# Reading an antibody interface on ICEBs1 excisionase, one mutation at a time

A methionine on a helix, with arginines and a second methionine close by, is the residue to find first on this target. It puts a greasy spot inside a strongly charged neighbourhood, so a binder meets both kinds of chemistry at once. The target is the excisionase of ICEBs1, a mobile genetic element, and the binder is an antibody Fv.

All structures and outcomes here are computational predictions, computed rather than measured; none of these effects has been tested experimentally.

Target: MTGFIRAKEVCELLQCSSAMAYRIIARLNKELESKGYITISGRISKDYLCERMGIKNEQQRGTDSDDQTRHEAD

Starting binder, heavy-chain then light-chain: VH: EVQLQQSGAELVKPGASVKLSCTASGFTSDVFIIHWVKQRPEQGLEWIGRIINLIDNTKYDPKFQGKATITADTSSNAAYLQLSSLTSEDTAVYFCARKVSGLLYWGQGTLVTVSS VL: DIVLTQSPASLAVSLGQRATISCRASESVNFSGVISLHWYQQKPGQPPKLLIYRASNLESGIPTRFSGSGSRTDFTLTINPVEADDVATYYCQQNRNLSLAFGGGTKLEIK

Computed backbone of the complex, before any changes:
């Protein structure tokens, strides 16, 4: 099980604006819902984001995701 | 190994259009952010624009608005750059670059020569 | 959008000496605690090659004689000592809001 991240953390991973982060989160959550997964509005599974965007989760070259890693999704 | 393979060199006349391709292979995802970059002979790098295929979103540098059109085909893992109304100022090498983990992977470049 | 101003435009340095290249951003490139300023080397006929990412991190396979420093808007690439293989053009590059900006380039020559 992997943590969920918010737009702020997506901005860090993708180096994008908050508005763009929300668009990407919404699109990825739509994909997950079409596959039968339960999603949380405004948040995305970090593993799914990294898999879809081609980012190695364990190989982050910066700060790890913050509170999401310590507290599993709502 | 990941690669961005760009289409071959183009020799075109002023006023024509050209469409360049950039095809990704070896990447683990069919979601991409692909940028296009222009470099005139002996000159610097100029960002043209990029496409995010996941959300079908494009953005262009204002200098290239109306000159460049960027499209993508997810099923082919390809992005395209169309340049219209070509002039001698469009003679350049055109690079594509794919953003992965905050870093860019570059194609080999495509030379476009506009000659009367 | 962010404008990157690179200086000098060209630089001639003796073998074994230090080369220093400056890049100034029109606004801060620190975005949510991540500095999105990178340094590339380009030789004729080749695509740009990454040297330094996020201002100061050396890319794998790049010699330790390349180093980067700086913060907010002022950044420096240092090559020390300069070797013959370092003859190239160097660019700073920024990527924020899924856009790219490049400095004008610095051509390094051996004198």
């Amino acid at each position: 099980m992997t943590g969920f991240i918010r737009a702020k953390e997506v901005c860090e991973l993708l180096q994008c604006s908050s508005a763009m982060a929300y668009r990407i989160i919404a699109r990825l959550n739509k994909e997950l819902e079409s596959k039968g997964y339960i999603t949380i509005s405004g948040r995305i599974s970090k593993d799914y984001l990294c898999e879809r965007m081609g980012i190695k989760n364990e190989q982050q070259r910066g700060t790890d995701s913050d509170d999401q890693t310590r507290h599993e999704a709502d | 190994e990941v690669q961005l393979q760009q289409s071959g060199a183009e020799l075109v006349k002023p006023g024509a259009s050209v469409k360049l391709s950039c095809t990704a292979s070896g990447f683990t995802s069919d979601v991409f952010i692909i940028h296009w970059v222009k470099q005139r002979p002996e000159q610097g790098l100029e960002w043209i624009g990029r496409i995010i295929n996941l959300i079908d979103n494009t953005k262009y540098d204002p200098k290239f608005q109306g000159k460049a059109t960027i499209t993508a085909d997810t099923s082919s893992n390809a992005a395209y750059l169309q340049l219209s109304s070509l002039t001698s100022e469009d003679t350049a090498v055109y690079f594509c670059a794919r953003k992965v983990s905050g870093l860019l992977y570059w194609g080999q470049g495509t030379l476009v020569t506009v000659s009367s | 959008d962010i404008v990157l101003t690179q200086s000098p435009a060209s630089l001639a340095v003796s073998l074994g000496q230090r080369a220093t290249i400056s890049c100034r951003a029109s606004e801060s490139v620190n975005f949510s605690g991540v500095i999105s300023l990178h340094w590339y080397q380009q030789k004729p006929g080749q695509p740009p090659k990454l040297l330094i990412y996020r201002a100061s991190n050396l890319e794998s396979g790049i010699p330790t004689r390349f180093s980067g420093s700086g913060s907010r808007t002022d950044f420096t690439l240092t090559i020390n000592p300069v070797e013959a293989d370092d003859v190239a053009t160097y660019y700073c590059q920024q990527n924020r809001n899924l856009s790219l900006a490049f400095g004008g380039g610095t051509k390094l020559e051996i004198k």

Residues are numbered sequentially along each chain shown. The methionine is target Met20. In the starting model, heavy-chain Ile52 and Ile55 rest against it, and Leu54 next door covers target Arg27 and Leu28. Heavy-chain Asp30 forms a salt bridge with target Arg52. On the other side, light-chain Asn97 and Leu98 pair backbone to backbone with target Gln15. Each variant below is compared with the baseline, meaning the best design so far.

## 1. Heavy-chain Lys99→Leu

The heavy-chain Lys99→Leu variant, modelled in complex with the target, is seemingly a stronger binder, and it becomes the new baseline. Lys99, in CDR-H3, makes only marginal contact with target Leu14 and Gln15. Leu99 makes no lasting contact at all, and the whole pose shifts. The contacts therefore don't explain the gain. One inference is that a positive charge was poorly placed beside nonpolar Leu14.

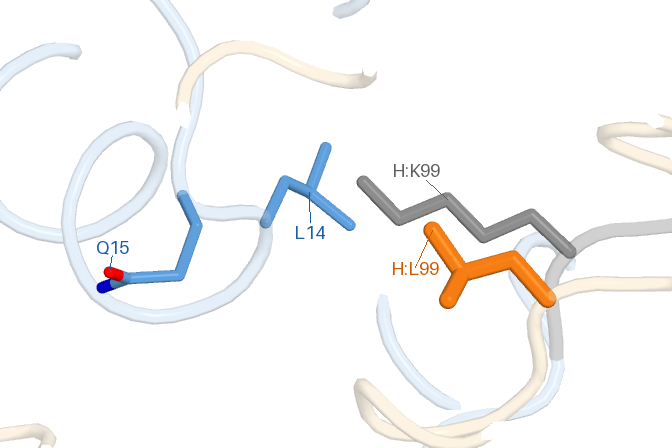
Heavy-chain Lys99→Leu beside target Leu14 and Gln15, with the old side chain in gray, the new one in orange and target residues in blue. Here and below, any dashes link polar atoms that lie close in one sampled model; only those that persist from model to model count as bonds in the text.

## 2. Light-chain Leu98→Asp

Carrying light-chain Leu98→Asp, the binder is predicted to bind worse than the baseline, which stays as it was. Leu98, in CDR-L3, sits against target Cys16. Asp98 still touches Cys16, reaches Met20, and hydrogen-bonds to both the backbone and the side chain of target Ser17. Elsewhere, though, the pose shifts: Asn97 loses its backbone pairing with target Gln15, light-chain Phe31 leaves Gln15, and heavy-chain Ser29 leaves Arg52. Light-chain Val34 picks up target Glu12 in return. Plausibly, a charged group is a poor tenant next to Cys16 and Met20, even with new hydrogen bonds.

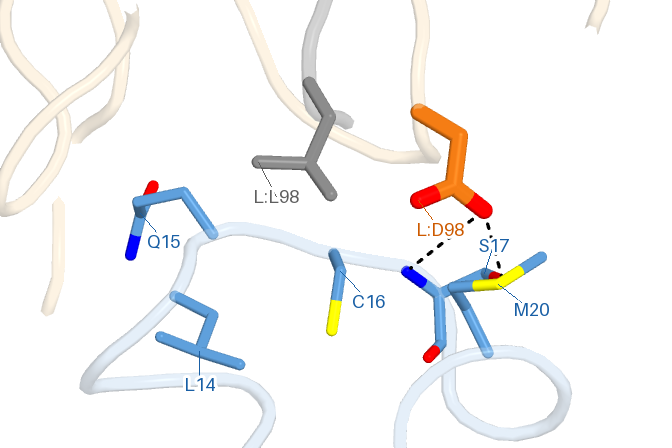
Light-chain Leu98→Asp among target Leu14, Gln15, Cys16, Ser17 and Met20.

## 3. Heavy-chain Val31→Ile

Computationally, the binder carrying heavy-chain Val31→Ile binds far less favorably than the baseline, so the mutation is dropped. This is a gentle change in CDR-H1, one nonpolar side chain for a slightly larger one. Both Val31 and Ile31 lie against target Arg52 and Met53, and light-chain Leu98 even gains a backbone pairing with target Gln15. The pose shifts, but nothing in the contacts accounts for so large a predicted loss. A tight fit that can't take the extra bulk is possible, no more than that.

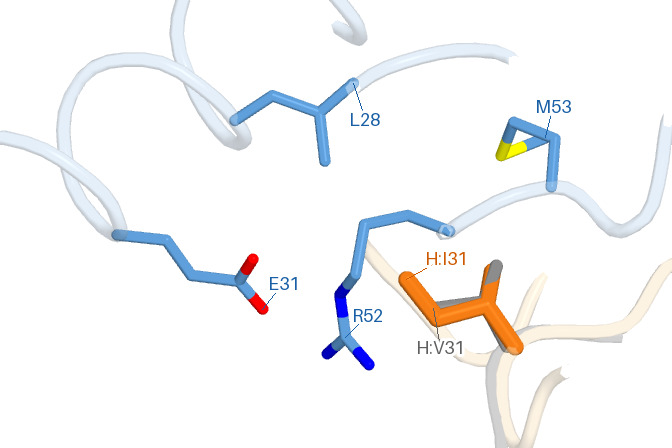
Heavy-chain Val31→Ile near target Leu28, Glu31, Arg52 and Met53.

## 4. Light-chain Tyr53→Asp

Model says light-chain Tyr53→Asp weakens the interface with the target, and the baseline stands. Tyr53 is a framework residue that lies against target Arg61. Asp53 has the opposite charge to that arginine, yet it ends up with no lasting target contact, and the pose shifts. The likely reason is the loss of a large aromatic surface that a short, charged side chain doesn't replace.

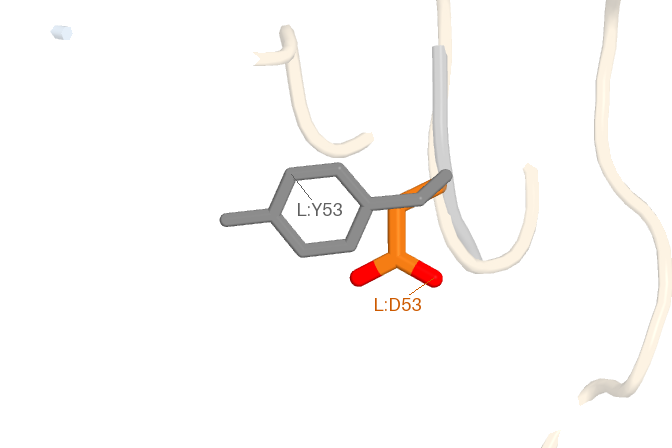
Light-chain Tyr53→Asp, with the old binder laid onto the new pose and no target residue close enough to be drawn.

## 5. Heavy-chain Leu54→Val with Tyr105→Arg

Here heavy-chain Leu54→Val and Tyr105→Arg together lower predicted binding by a wide margin, and neither is kept. In the baseline, Leu54 in CDR-H2 covers target Arg27 and Leu28, and its backbone hydrogen-bonds to Arg27. Tyr105, in CDR-H3, has no lasting target contact. The model can't settle on a reliable placement for the double mutant, so there are no new contacts to compare. Trimming Leu54 may cost nonpolar contact, but the two mutations came together and the blame can't be divided.

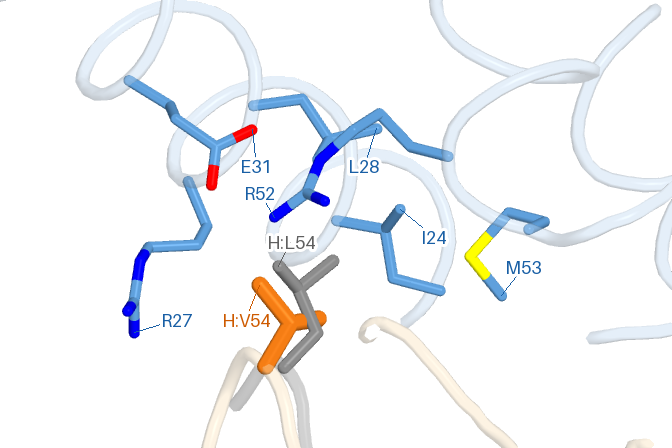
Heavy-chain Leu54→Val near target Ile24, Arg27, Leu28, Glu31, Arg52 and Met53.

## 6. Light-chain Asn97→Ser

The effect of light-chain Asn97→Ser on binding is predicted to be negative, and the baseline holds. Asn97 pairs backbone to backbone with target Gln15, and Ser97 keeps that pairing. The pose shifts, but the contacts don't explain the loss. Serine is shorter than asparagine and lacks its amide, so some reach toward the target may be missing.

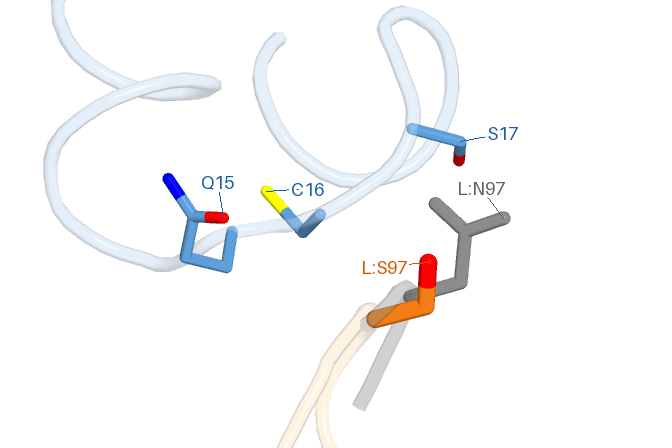
Light-chain Asn97→Ser beside target Gln15, Cys16 and Ser17.

## 7. Light-chain Phe31→Tyr with Gly33→Ser

The variant with light-chain Phe31→Tyr and Gly33→Ser, modelled in complex with the target, is seemingly a stronger binder, and both mutations are carried forward. Phe31, in CDR-L1, touches target Gln15 and hydrogen-bonds to it through its own backbone. Tyr31 gives up that hydrogen bond but spreads over target Cys11, Glu12 and Gln15, and its side chain hydrogen-bonds to the backbone of Cys16. Neighbouring Ser32 gains a hydrogen bond to Glu12. Position 33 has no lasting contact before or after. Tyrosine's mix of ring and hydroxyl plausibly suits this partly polar patch, though the pair was never separated.

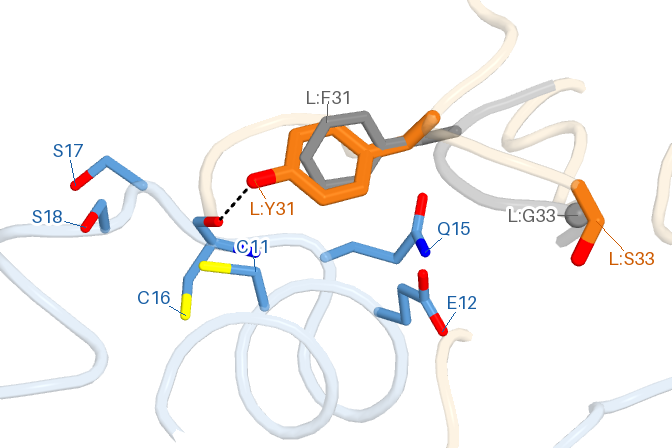
Light-chain Phe31→Tyr and Gly33→Ser near target Cys11, Glu12, Gln15, Cys16, Ser17 and Ser18.

## 8. Light-chain Asn57→Arg

Carrying light-chain Asn57→Arg, the binder is predicted to bind about as well as the baseline, which is retained. Asn57, in CDR-L2, only grazes target Asp67. Arg57 does much more on paper: a salt bridge with target Asp64 and a side-chain hydrogen bond to the backbone of Thr63, in a shifted pose. The charges match, but the cost of pulling them out of water may cancel the benefit.

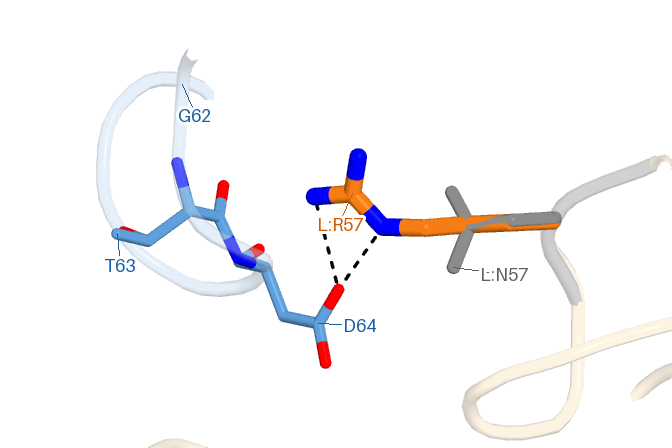
Light-chain Asn57→Arg near target Gly62, Thr63 and Asp64, with the old binder laid onto the new pose.

## 9. Heavy-chain Ile55→Glu

Computationally, the binder carrying heavy-chain Ile55→Glu binds far less favorably than the baseline, and the mutation is rejected. Ile55, in CDR-H2, nestles against target Met20, Arg23 and Arg27. With Glu55 the model finds no dependable pose. Two arginines nearby might seem to invite a negative charge, but the likelier reading is that glutamate can't replace the nonpolar contact with Met20.

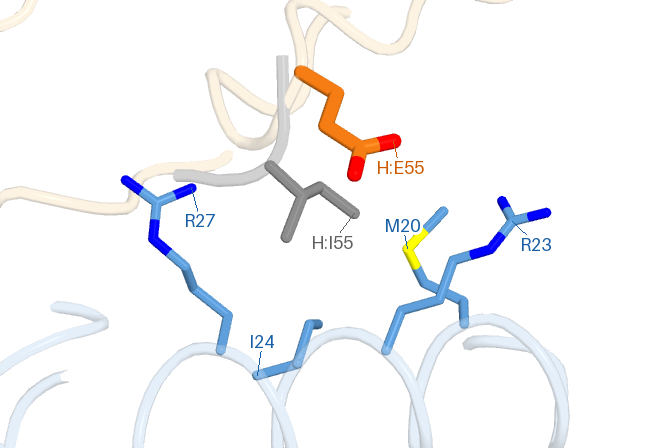
Heavy-chain Ile55→Glu among target Met20, Arg23, Ile24 and Arg27.

## 10. Light-chain Leu98→Val

Model says light-chain Leu98→Val weakens the interface with the target, so Leu98 stays in the baseline. Val98 still touches target Cys16 and adds a backbone pairing with Gln15, while heavy-chain Ile55 gains contact with target Ile24. On contacts alone this looks like an improvement. The simplest inference is size: valine is nonpolar too, but smaller, and may fill the space less well.

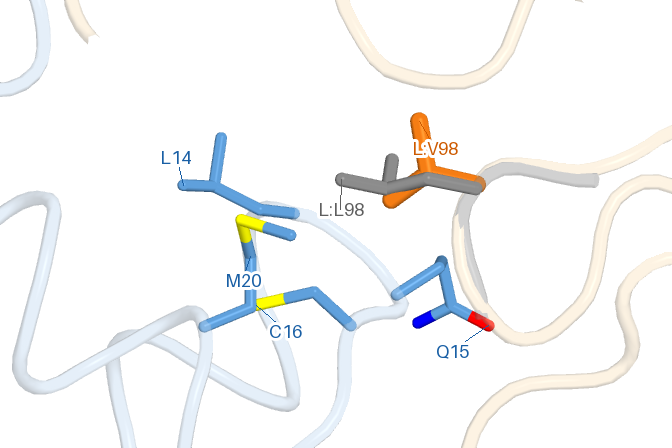
Light-chain Leu98→Val beside target Leu14, Gln15, Cys16 and Met20.

## 11. Heavy-chain Asn57→Trp

Here heavy-chain Asn57→Trp lowers predicted binding by a large amount, and the baseline is unchanged. Asn57, in CDR-H2, sits at the fringe of target Met20 and Arg23. Trp57 lands squarely on Cys16 and Met20, and heavy-chain Ile33 gains Met53. In the shifted pose, however, heavy-chain Ile55 loses Arg23 and light-chain Ser32 loses its hydrogen bond to Glu12. The indole is probably too bulky here and disturbs its better-placed neighbours.

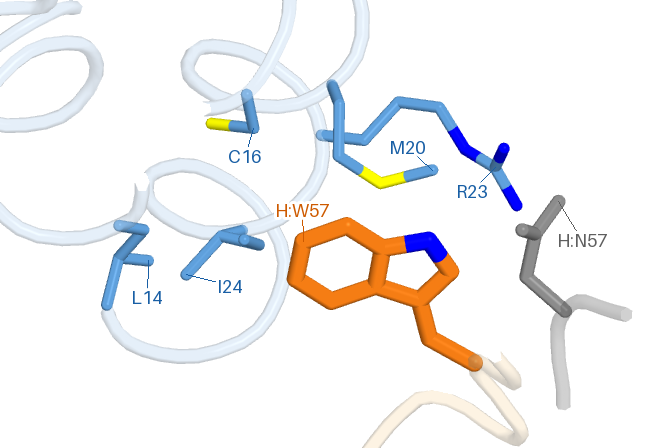
Heavy-chain Asn57→Trp near target Leu14, Cys16, Met20, Arg23 and Ile24.

## 12. Light-chain Tyr31→Arg

The effect of light-chain Tyr31→Arg on binding is predicted to be neutral, and Tyr31 remains in the baseline. Arg31 keeps contact with target Cys11 and Gln15 and still hydrogen-bonds to the backbone of Cys16, though it leaves Glu12. Light-chain Asn97 gains a side-chain hydrogen bond to the backbone of Ser17. Both side chains are long with a polar end, which may be why one can stand in for the other.

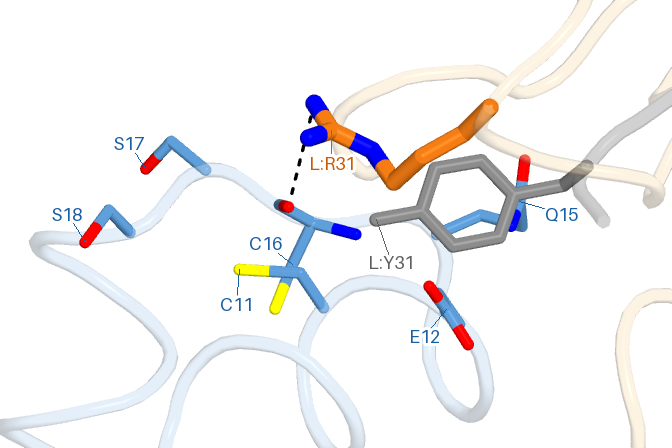
Light-chain Tyr31→Arg near target Cys11, Glu12, Gln15, Cys16, Ser17 and Ser18.

## 13. Heavy-chain Asp30→Met with Leu54→Glu

The variant with heavy-chain Asp30→Met and Leu54→Glu, modelled in complex with the target, is seemingly a much weaker binder, and neither mutation is kept. Asp30 holds the salt bridge with target Arg52, while Leu54 covers Arg27 and Leu28. With both changed, no trustworthy pose emerges. Methionine can't form that salt bridge, and glutamate puts a charge beside nonpolar Leu28. Either could hurt, and the variant doesn't say which does.

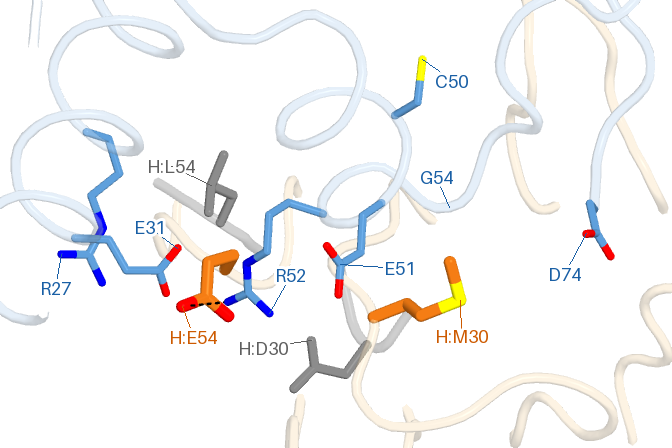
Heavy-chain Asp30→Met and Leu54→Glu near target Arg27, Glu31, Cys50, Glu51, Arg52, Gly54 and Asp74.

## 14. Light-chain Ser32→Arg

Carrying light-chain Ser32→Arg, the binder is predicted to perform like the baseline, which is kept. Ser32, in CDR-L1, hydrogen-bonds to target Glu12 and rests against it. Arg32 stays against Glu12 and swaps the hydrogen bond for a salt bridge, with a shift in pose. The charge pairing makes sense, but it may simply replace an interaction that serine already supplies.

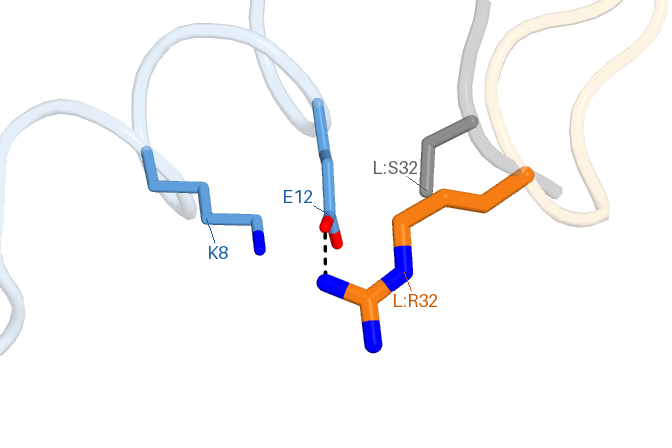
Light-chain Ser32→Arg near target Lys8 and Glu12.

## 15. Light-chain Val34→Glu

Computationally, the binder carrying light-chain Val34→Glu compares unfavorably with the baseline, so Val34 remains. Val34, in CDR-L1, rests against target Gln15. Glu34 has only a glancing contact there, and the pose shifts. A likely cause is that the new negative charge finds no positive partner among its contacts.

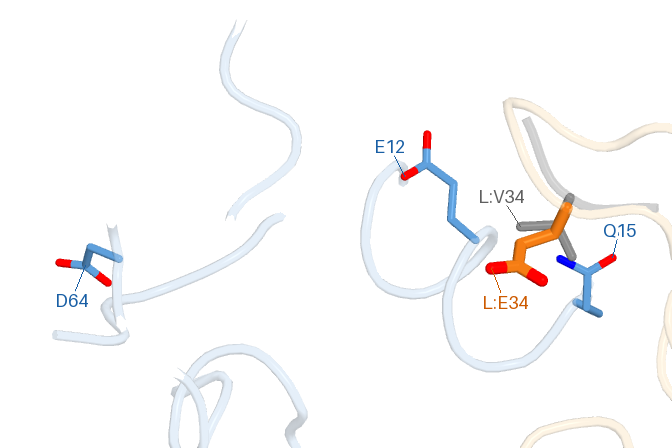
Light-chain Val34→Glu near target Glu12, Gln15 and Asp64.

## 16. Light-chain Asn57→Trp

Model says light-chain Asn57→Trp leaves the interface with the target about as strong as before, and the baseline carries on. Asn57's slight contact with target Asp67 disappears, and Trp57 gains nothing lasting in its place, although the pose shifts. A position that contributes so little can probably change without much consequence.

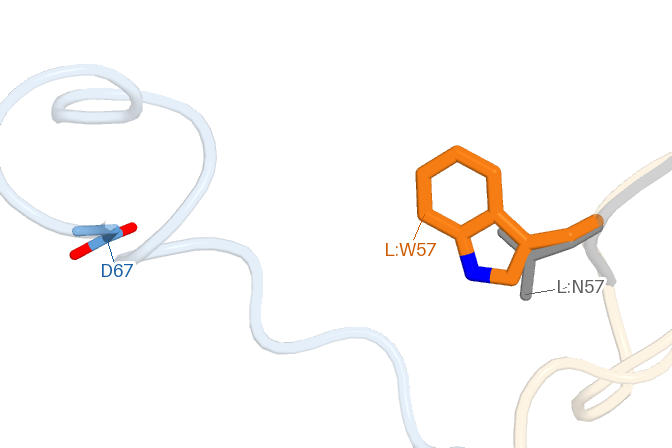
Light-chain Asn57→Trp near target Asp67.

## 17. Heavy-chain Ile52→Phe

Here heavy-chain Ile52→Phe raises predicted binding, and it joins the baseline. Ile52, in CDR-H2, touches only Met20 on the target. Phe52 covers Met20 and also reaches Ile24 and Met53. Light-chain Ser32 loses its hydrogen bond to Glu12 along the way. The larger, aromatic side chain plausibly pays for that by covering more of the nonpolar surface.

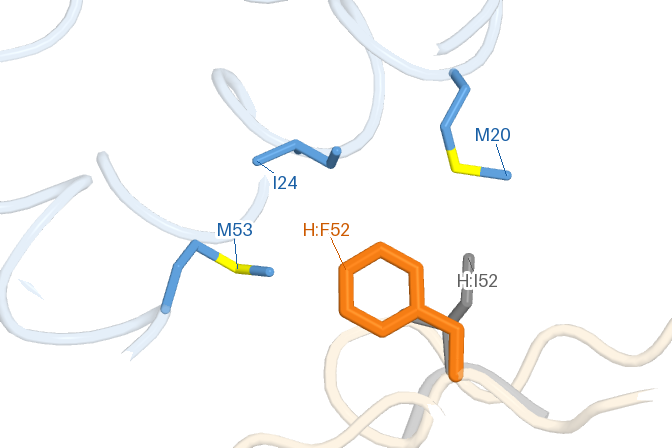
Heavy-chain Ile52→Phe among target Met20, Ile24 and Met53.

## 18. Light-chain Leu98→Pro

The effect of light-chain Leu98→Pro on binding is predicted to be strongly negative, and the baseline keeps Leu98. The leucine's contact with target Cys16 vanishes, and Pro98 makes no lasting contact of its own. Proline is nonpolar, so polarity isn't the issue; its smaller, rigid ring is the more likely culprit.

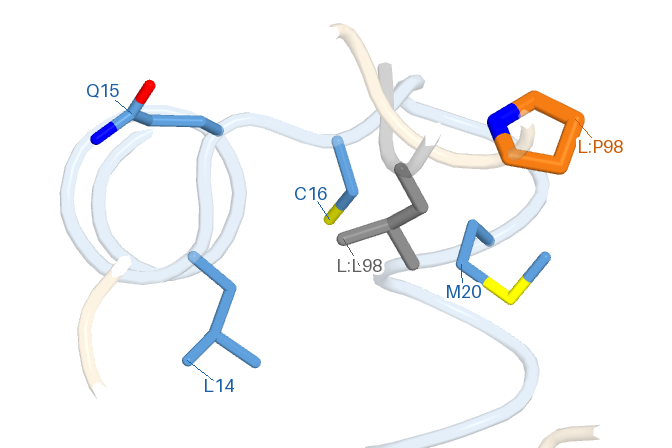
Light-chain Leu98→Pro near target Leu14, Gln15, Cys16 and Met20.

## The best design

The overall best is the baseline after heavy-chain Ile52→Phe. It also carries heavy-chain Lys99→Leu and light-chain Phe31→Tyr and Gly33→Ser, and it is predicted to bind far better than the starting design.

Best binder, heavy-chain then light-chain: VH: EVQLQQSGAELVKPGASVKLSCTASGFTSDVFIIHWVKQRPEQGLEWIGRIFNLIDNTKYDPKFQGKATITADTSSNAAYLQLSSLTSEDTAVYFCARLVSGLLYWGQGTLVTVSS VL: DIVLTQSPASLAVSLGQRATISCRASESVNYSSVISLHWYQQKPGQPPKLLIYRASNLESGIPTRFSGSGSRTDFTLTINPVEADDVATYYCQQNRNLSLAFGGGTKLEIK

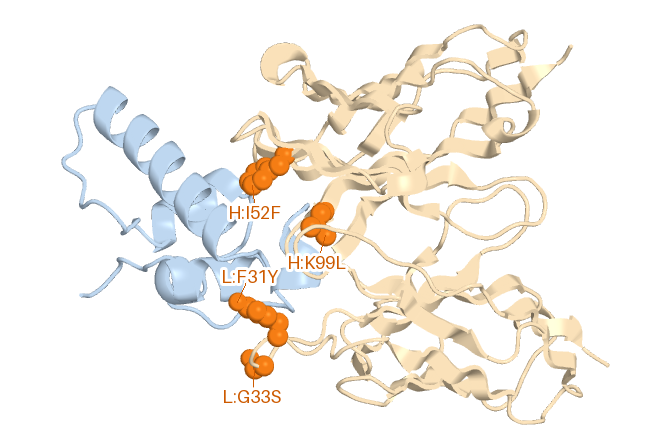
The whole final complex, with the target in pale blue, the binder in pale orange and the side chains that differ from the start as orange spheres.

## What this target wants from a binder

The predictions favor a nonpolar heavy-chain centre over target Met20, Ile24 and Met53. Position 52 wants a large side chain, with Phe favored over Ile. Position 55 wants Ile and not Glu. Position 54 looks best as Leu, though both replacements were tried alongside other mutations. Position 31 should stay Val, since even Ile is predicted to cost a lot. Avoid Trp at position 57.

At the charged edge, heavy-chain Asp30 pairs with target Arg52. Keeping an acid there is sensible, but its only replacement was tested in a pair, so its own weight is unknown. At position 99, Leu is favored over Lys for reasons the contacts leave open.

On the light-chain, position 98 wants Leu: Asp, Val and Pro are all predicted to be worse, so both nonpolar character and size seem to matter. Keep Asn97 over Ser, Val34 over Glu, and Tyr53 over Asp; in the final model, Tyr53 contacts target Asp67. Position 31 accepts Tyr or Arg, both able to hydrogen-bond to the backbone of Cys16, though Tyr arrived together with Ser33. Position 32 accepts Ser or Arg opposite Glu12, and position 57 tolerates Asn, Arg or Trp.

The broader lesson is that counting contacts isn't enough. Several variants gain hydrogen bonds or salt bridges without any predicted benefit, while the clearest explainable gain comes from covering more nonpolar surface.